Nanobody substitutions against a DUF6973 domain-containing protein

The target is a DUF6973 domain-containing protein from Flavobacteriaceae.

Target sequence: MQHLPFILPTYRATKSCMIVSTANFGRAHYKNGPANAFRHAYWNYAIAKACEKYSTNTKKIVSWTKDITDWHEFAFPNRELAKVMDCHNNLVGLVTYQEQSFSTSEEAINYFLELAENSVKIKHSNETKNLKYSLVHITASDER

Starting nanobody, numbered sequentially rather than by an antibody scheme: EVQLVESGGGLVQAGGSLRLSCVASGIIVSKTVIAWYRQPPGNERDWVATITRHRIDYADSVKGRFTVSRDNAKNTLYLQMNSLEPEDTATYYCWDGKNDIWGQGTLVTVSS

All structures and effects of sequence changes described here are computed predictions, not measurements.

What does Arg55→Gln do in the nanobody's CDR2? The candidate is predicted to bind more tightly and becomes the running best. Arginine formed a salt bridge with the target's Glu99 and a hydrogen bond to its Tyr133. Glutamine gives up both, but still lies against Tyr133 and hydrogen-bonds to the target's Tyr111. A neutral side chain may suit this spot better than a long, charged one, even at the cost of a salt bridge.

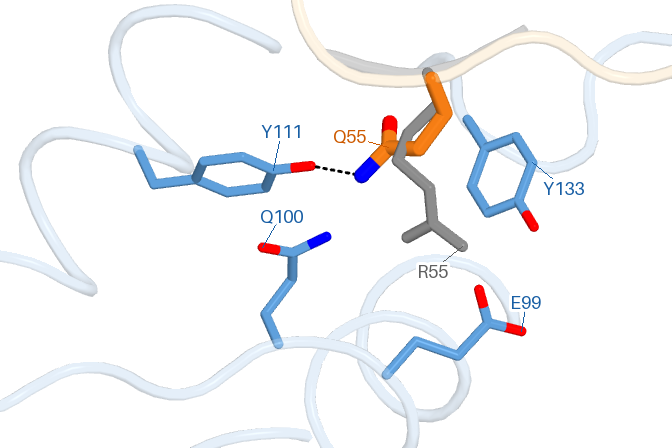
Arg55→Gln, with the old side chain in gray, the new one in orange and the target's Glu99, Gln100, Tyr111 and Tyr133 in blue. In every panel, a dashed line is a polar contact in that particular model; some don't hold up in repeat predictions, and the text doesn't count them.

How does Ile56→Tyr, next door in CDR2, compare with the running best? It is predicted to bind far more weakly. Isoleucine only grazed the target's Tyr133, and with tyrosine no reliable bound arrangement emerges. So slight a contact does not explain the loss.

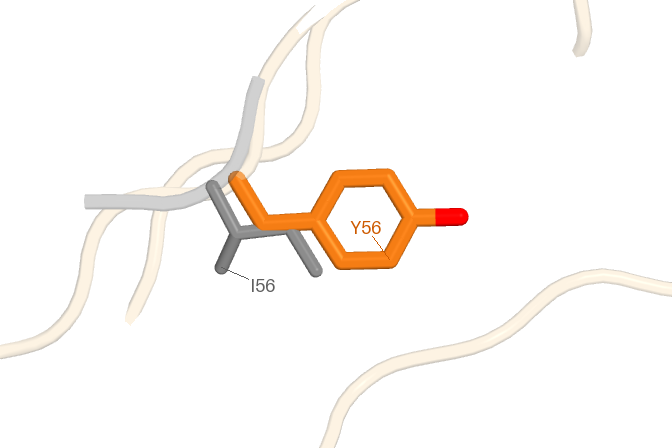
Ile56→Tyr, with no target residue near enough to be drawn.

What follows from combining Lys31→Tyr in CDR1, Asp57→Ser in CDR2 and Gly97→Leu in CDR3? Predicted binding is much weaker. Lys31 had a backbone hydrogen bond to the target's Asn118, Asp57 rested against its Lys132 and Tyr133, and Gly97 brushed its Val120. The candidate has no dependable placement, and the blame cannot be divided.

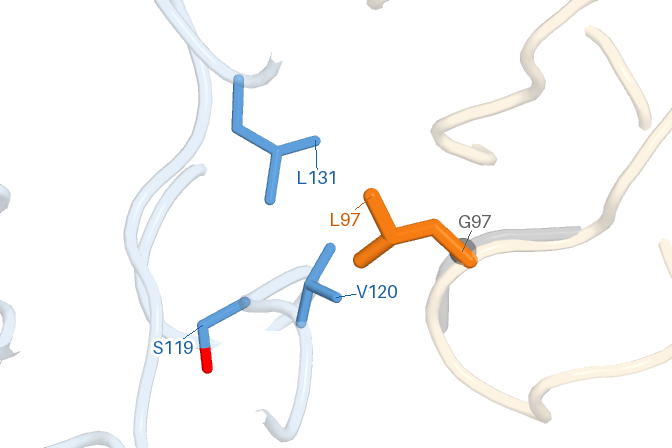
Gly97→Leu, overlaid on the earlier pose, near the target's Ser119, Val120 and Leu131.

What is the effect of Val33→Trp in CDR1? The nanobody is expected to bind far more weakly. Valine sat against the target's loop residues Val120 and Ser134. With tryptophan the complex is uncertain, plausibly because its double ring needs more room than this spot offers.

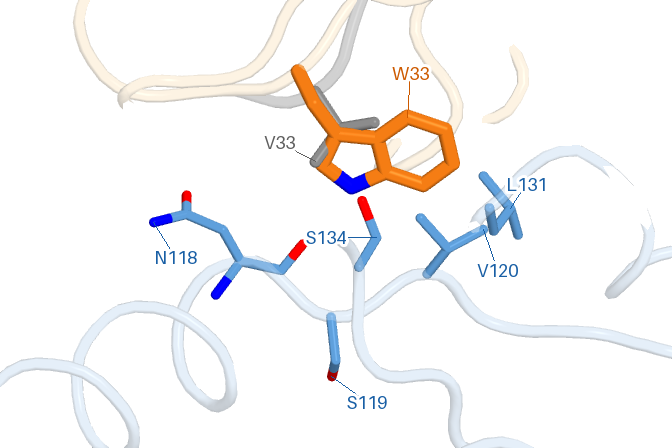
Val33→Trp, overlaid on the earlier pose, among the target's Asn118, Val120, Leu131 and Ser134.

And Thr52→Val in CDR2? This candidate is predicted to bind much more tightly and takes over as the running best. Threonine hardly reached the target's Tyr133 and Ser134, whereas valine settles against Tyr133. The two side chains are similar in shape, so exchanging a hydroxyl for a methyl probably suits a nonpolar spot beside the ring.

The nanobody's Gln55 also gains a hydrogen bond to the target's Glu99 and contact with Gln100. Its His54 loses contact with the target's Tyr111 and a hydrogen bond to Glu114, and its Lys98 loses one to the Glu117 backbone. Predicted gains can evidently accompany lost hydrogen bonds.

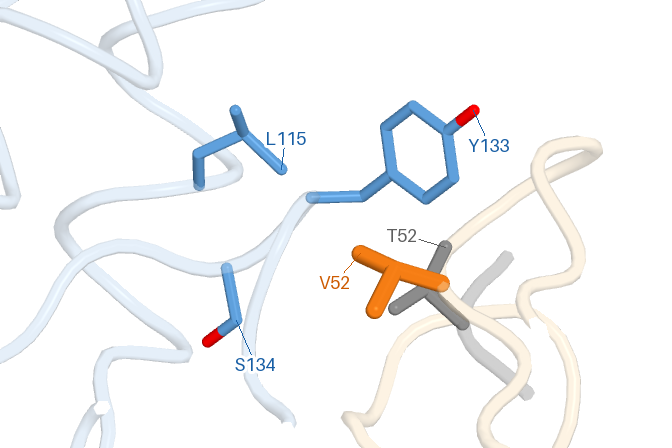
Thr52→Val beside the target's Leu115, Tyr133 and Ser134.

How does Gln55→Phe fare in CDR2? Predicted binding is about the same, and the running best keeps glutamine. Phenylalanine cannot make the hydrogen bond to the target's Glu99, but lies against Glu99, Gln100 and Tyr133. The nanobody's Lys31 gains a salt bridge to the target's Glu114, while its Arg53 fits less closely there. These exchanges seem to balance.

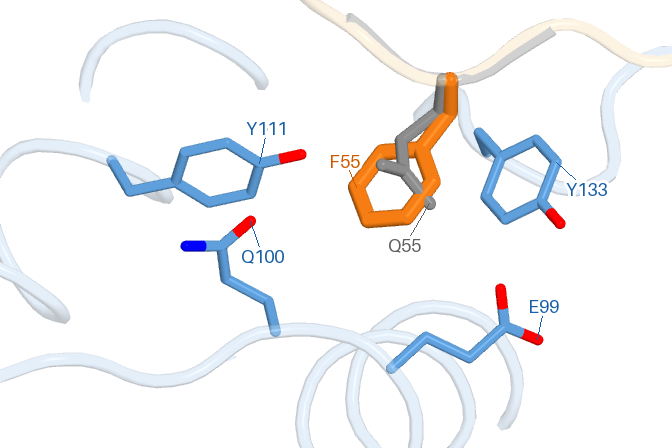
Gln55→Phe among the target's Glu99, Gln100, Tyr111 and Tyr133.

What happens with Val52→Asp in CDR2? The prediction is for far weaker binding, with no trustworthy bound structure. A charged group replaces valine's nonpolar contact with the target's Tyr133. Shedding water from aspartate is costly, which would fit valine's advantage over the polar threonine too.

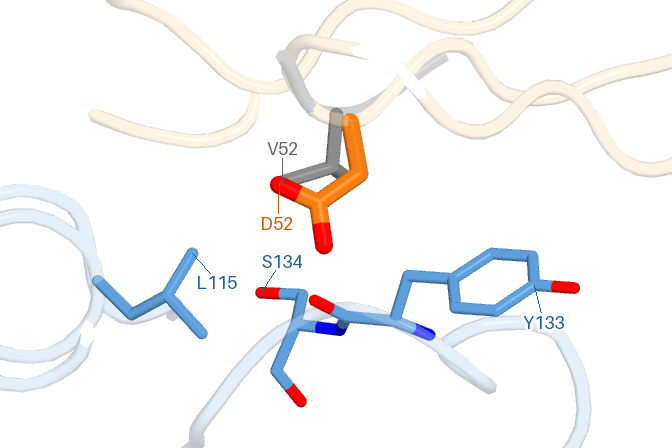
Val52→Asp, overlaid on the earlier pose, beside the target's Leu115, Tyr133 and Ser134.

What about Thr32→Ser in CDR1 with Val52→Thr and Gln55→Arg in CDR2? Together they are predicted to bind much more weakly. Serine, like threonine, only skims the target's Asn118. Arg55 recovers its salt bridge to the target's Glu99, but Thr52 has little contact with Tyr133. The likely cause is the undoing of both earlier gains, though serine's effect is not isolated.

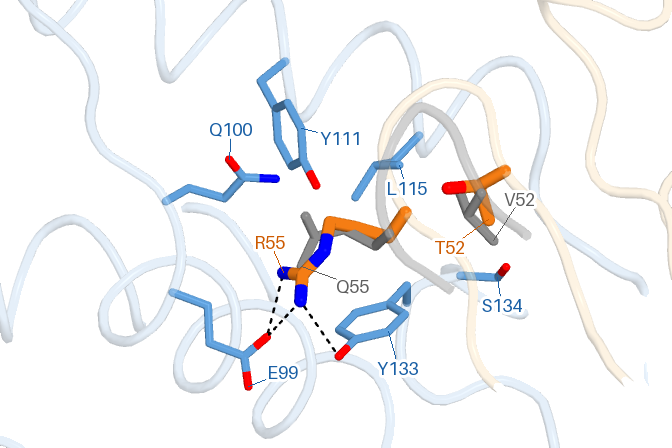
Gln55→Arg and Val52→Thr near the target's Glu99, Tyr111, Leu115 and Tyr133.

Where does Ile56→Asp in CDR2 leave the design? It is expected to bind far more weakly. Both side chains merely graze the target's Tyr133, but the nanobody's Gln55 loses its contacts with the target's Glu99 and Gln100, and its Arg53 fits less closely against Glu114. Given the tyrosine result as well, isoleucine may help hold CDR2 in shape.

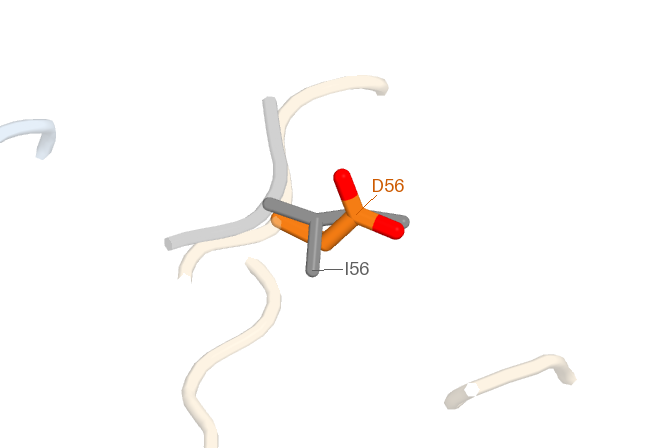
Ile56→Asp, with no target residue within drawing range.

How does Val33→Leu in CDR1 perform alongside Ile56→Leu and Asp57→Ile in CDR2? Much weaker binding is predicted, and the complex is unresolved. The substitutions alter the nanobody where it met the target's Val120 and the Lys132 to Ser134 stretch. All three new residues are hydrophobic, which is evidently not enough, but none can be singled out.

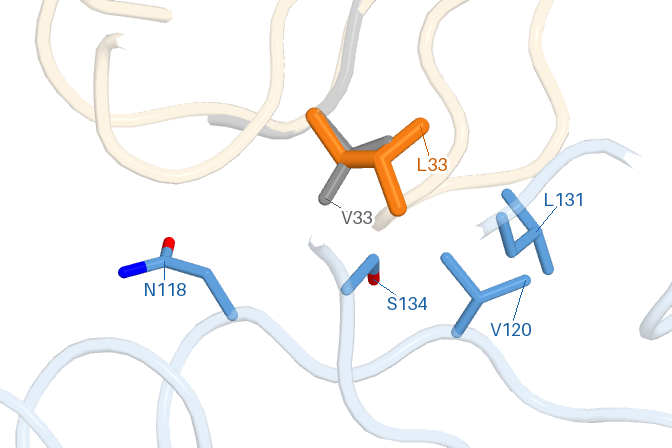
Val33→Leu, overlaid on the earlier pose, near the target's Asn118, Val120, Leu131 and Ser134.

What comes of Arg53→Trp and Gln55→Asp in CDR2 plus Gly97→Ala in CDR3? The candidate is predicted to bind far more weakly and has no convincing placement. It removes Arg53's salt bridge with the target's Glu114, puts a negative charge where Gln55 bonded to the target's Glu99, and adds a methyl near its Val120. Poor charge matching is plausible, though no substitution is isolated.

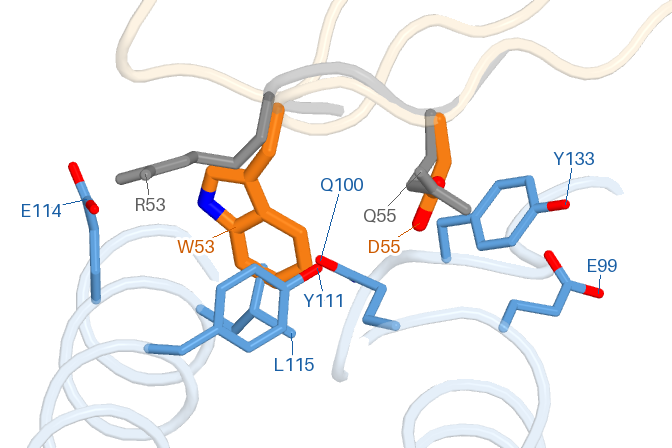
Arg53→Trp and Gln55→Asp, overlaid on the earlier pose, near the target's Glu99, Tyr111, Glu114 and Tyr133.

What results from Thr32→Ser and Val33→Pro in CDR1 with Gln55→Phe in CDR2? This combination is predicted to bind more tightly and is the new running best. Proline keeps valine's contacts with the target's Val120 and Ser134 and adds Asn118, which Ser32 only brushes. Phe55 rests against the target's Glu99 and Tyr133. The nanobody's Lys31 trades its backbone hydrogen bond to Asn118 for a salt bridge with the target's Glu114, where Arg53 fits less closely.

Phenylalanine alone made little difference, so the CDR1 substitutions probably contribute. Proline's compact, rigid ring is a reasonable explanation, but it was not tried alone.

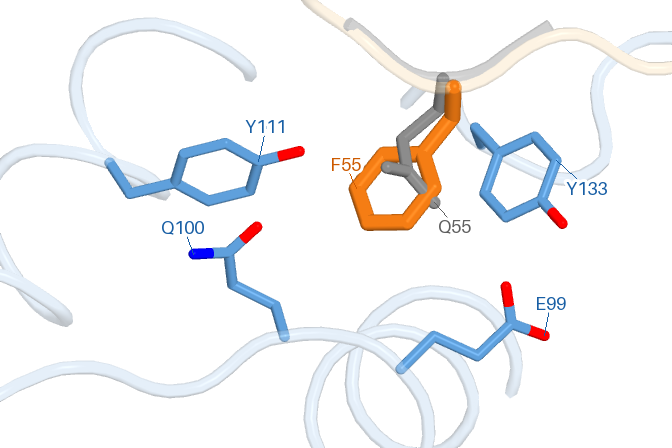
Gln55→Phe with the target's Glu99, Gln100, Tyr111 and Tyr133.

How do Arg53→Phe and Phe55→Gln in CDR2 fare with Lys98→Arg in CDR3? Predicted binding is far weaker, with no reliable complex. Arg53 had met the target's Tyr111 and Glu114, and Lys98 had hydrogen-bonded to its Asn118. Glutamine served well at position 55 before, so suspicion falls on the other two substitutions, including the loss of the charge facing Glu114.

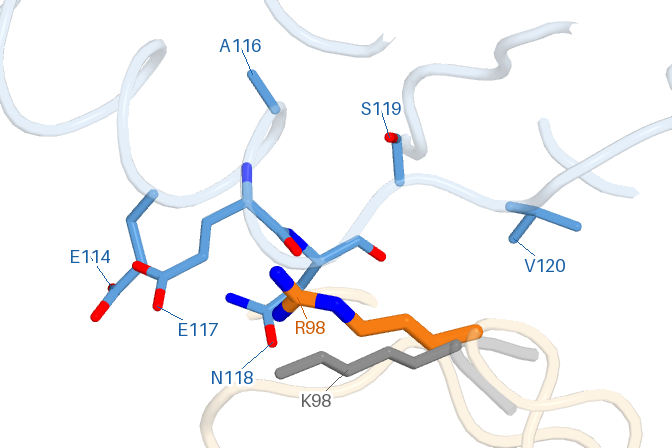
Lys98→Arg, overlaid on the earlier pose, near the target's Glu114, Glu117, Asn118 and Val120.

What about Val29→Ile in CDR1 with Val52→Thr and Arg53→Lys in CDR2? The candidate is expected to bind much more weakly. Position 29 makes no lasting target contact either way. Lys53 keeps the salt bridge to the target's Glu114 but lacks arginine's contact with Tyr111, and the nanobody's Lys31 loses its own bridge. Thr52 again scarcely reaches the target's Tyr133 and Ser134, a likely contributor given valine's earlier advantage.

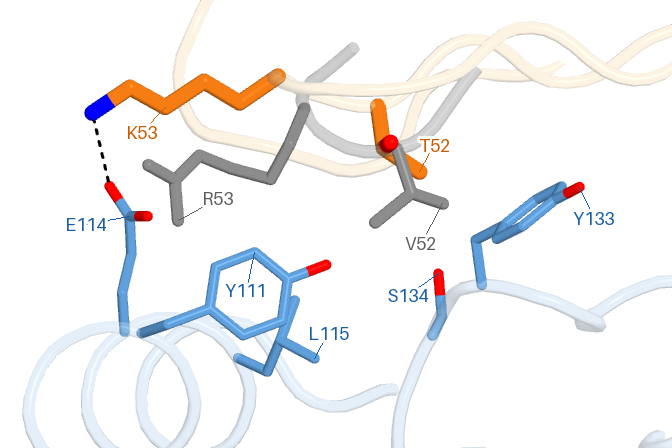
Arg53→Lys and Val52→Thr near the target's Tyr111, Glu114, Tyr133 and Ser134.

What does Asp57→Tyr do in CDR2? It is predicted to make binding far weaker, leaving the complex uncertain. Aspartate lay against the target's Lys132 and Tyr133. Its small size and negative charge may suit that lysine's surroundings, and tyrosine, like the serine and isoleucine tried earlier, lacks the charge.

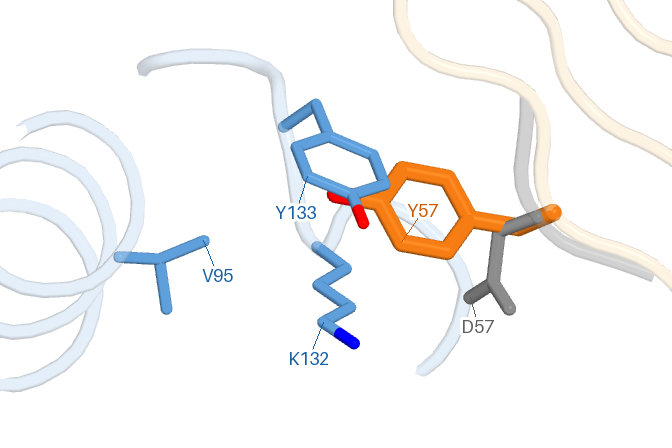
Asp57→Tyr, overlaid on the earlier pose, near the target's Val95, Lys132 and Tyr133.

How do Ile28→Thr and Pro33→Val in CDR1 combine with Phe55→Pro in CDR2? Much weaker binding is predicted, without a dependable structure. Ile28 had no sustained target contact, and valine was previously tolerated at position 33. Proline at 55 removes the ring lying against the target's Glu99 and Tyr133 and could distort CDR2, but its role is not isolated.

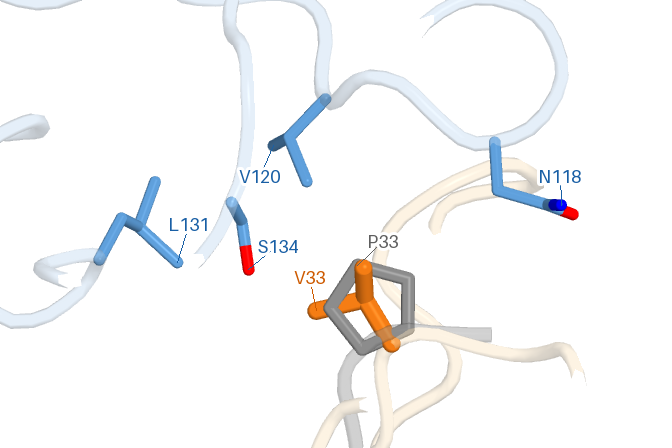
Pro33→Val beside the target's Asn118, Val120, Leu131 and Ser134.

What is the effect of Pro33→Lys in CDR1? The candidate is predicted to bind far more weakly and finds no reliable placement. Proline nestled against the target's Asn118, Val120 and Ser134. Lysine is long and charged, and together with the tryptophan result this suggests a spot that needs a compact side chain.

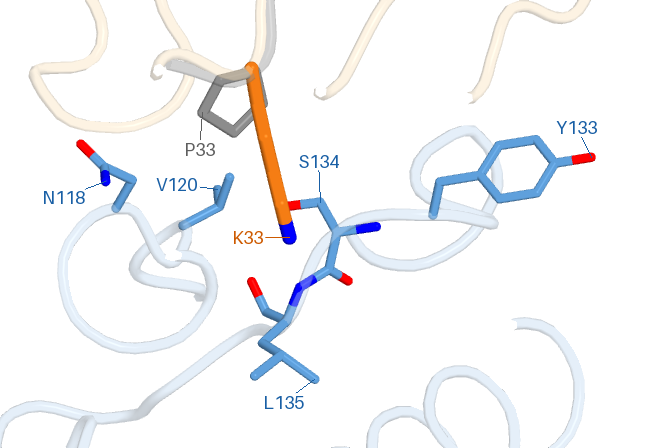
Pro33→Lys, overlaid on the earlier pose, near the target's Asn118, Val120, Tyr133 and Ser134.

The best design overall carries Thr32→Ser, Val33→Pro, Thr52→Val and Arg55→Phe. It has a confidently modelled interface and is predicted to bind much more tightly than the starting nanobody.

Final sequence: EVQLVESGGGLVQAGGSLRLSCVASGIIVSKSPIAWYRQPPGNERDWVATIVRHFIDYADSVKGRFTVSRDNAKNTLYLQMNSLEPEDTATYYCWDGKNDIWGQGTLVTVSS

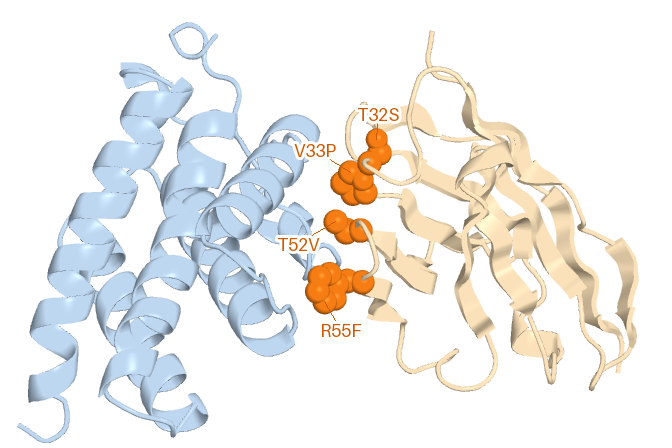
The final complex, with the target in pale blue, the nanobody in pale orange and side chains that differ from the start as orange spheres.

The predictions favor close, nonpolar contact with the target's loops. The nanobody's position 52 does best with valine against Tyr133 and Ser134, and position 33 with compact proline or valine beside Val120. Position 55 accepts neutral glutamine or phenylalanine between the target's Glu99 and Tyr133.

Around these, the predictions favor keeping the nanobody's Ile56, its Asp57 beside the target's Lys132, and its positive Lys31 and Arg53 facing the helical Glu114. The modelled interface also uses Trp47 and Thr50 at the target's Asn130, His54 at Gln100, Trp95 at Val120 and Leu131, and Lys98 at Asn118, though none was varied alone. The predictions disfavor bulky or long, charged side chains at nanobody position 33, polar ones at 52, arginine at 55, tyrosine or aspartate at 56, and tyrosine at 57.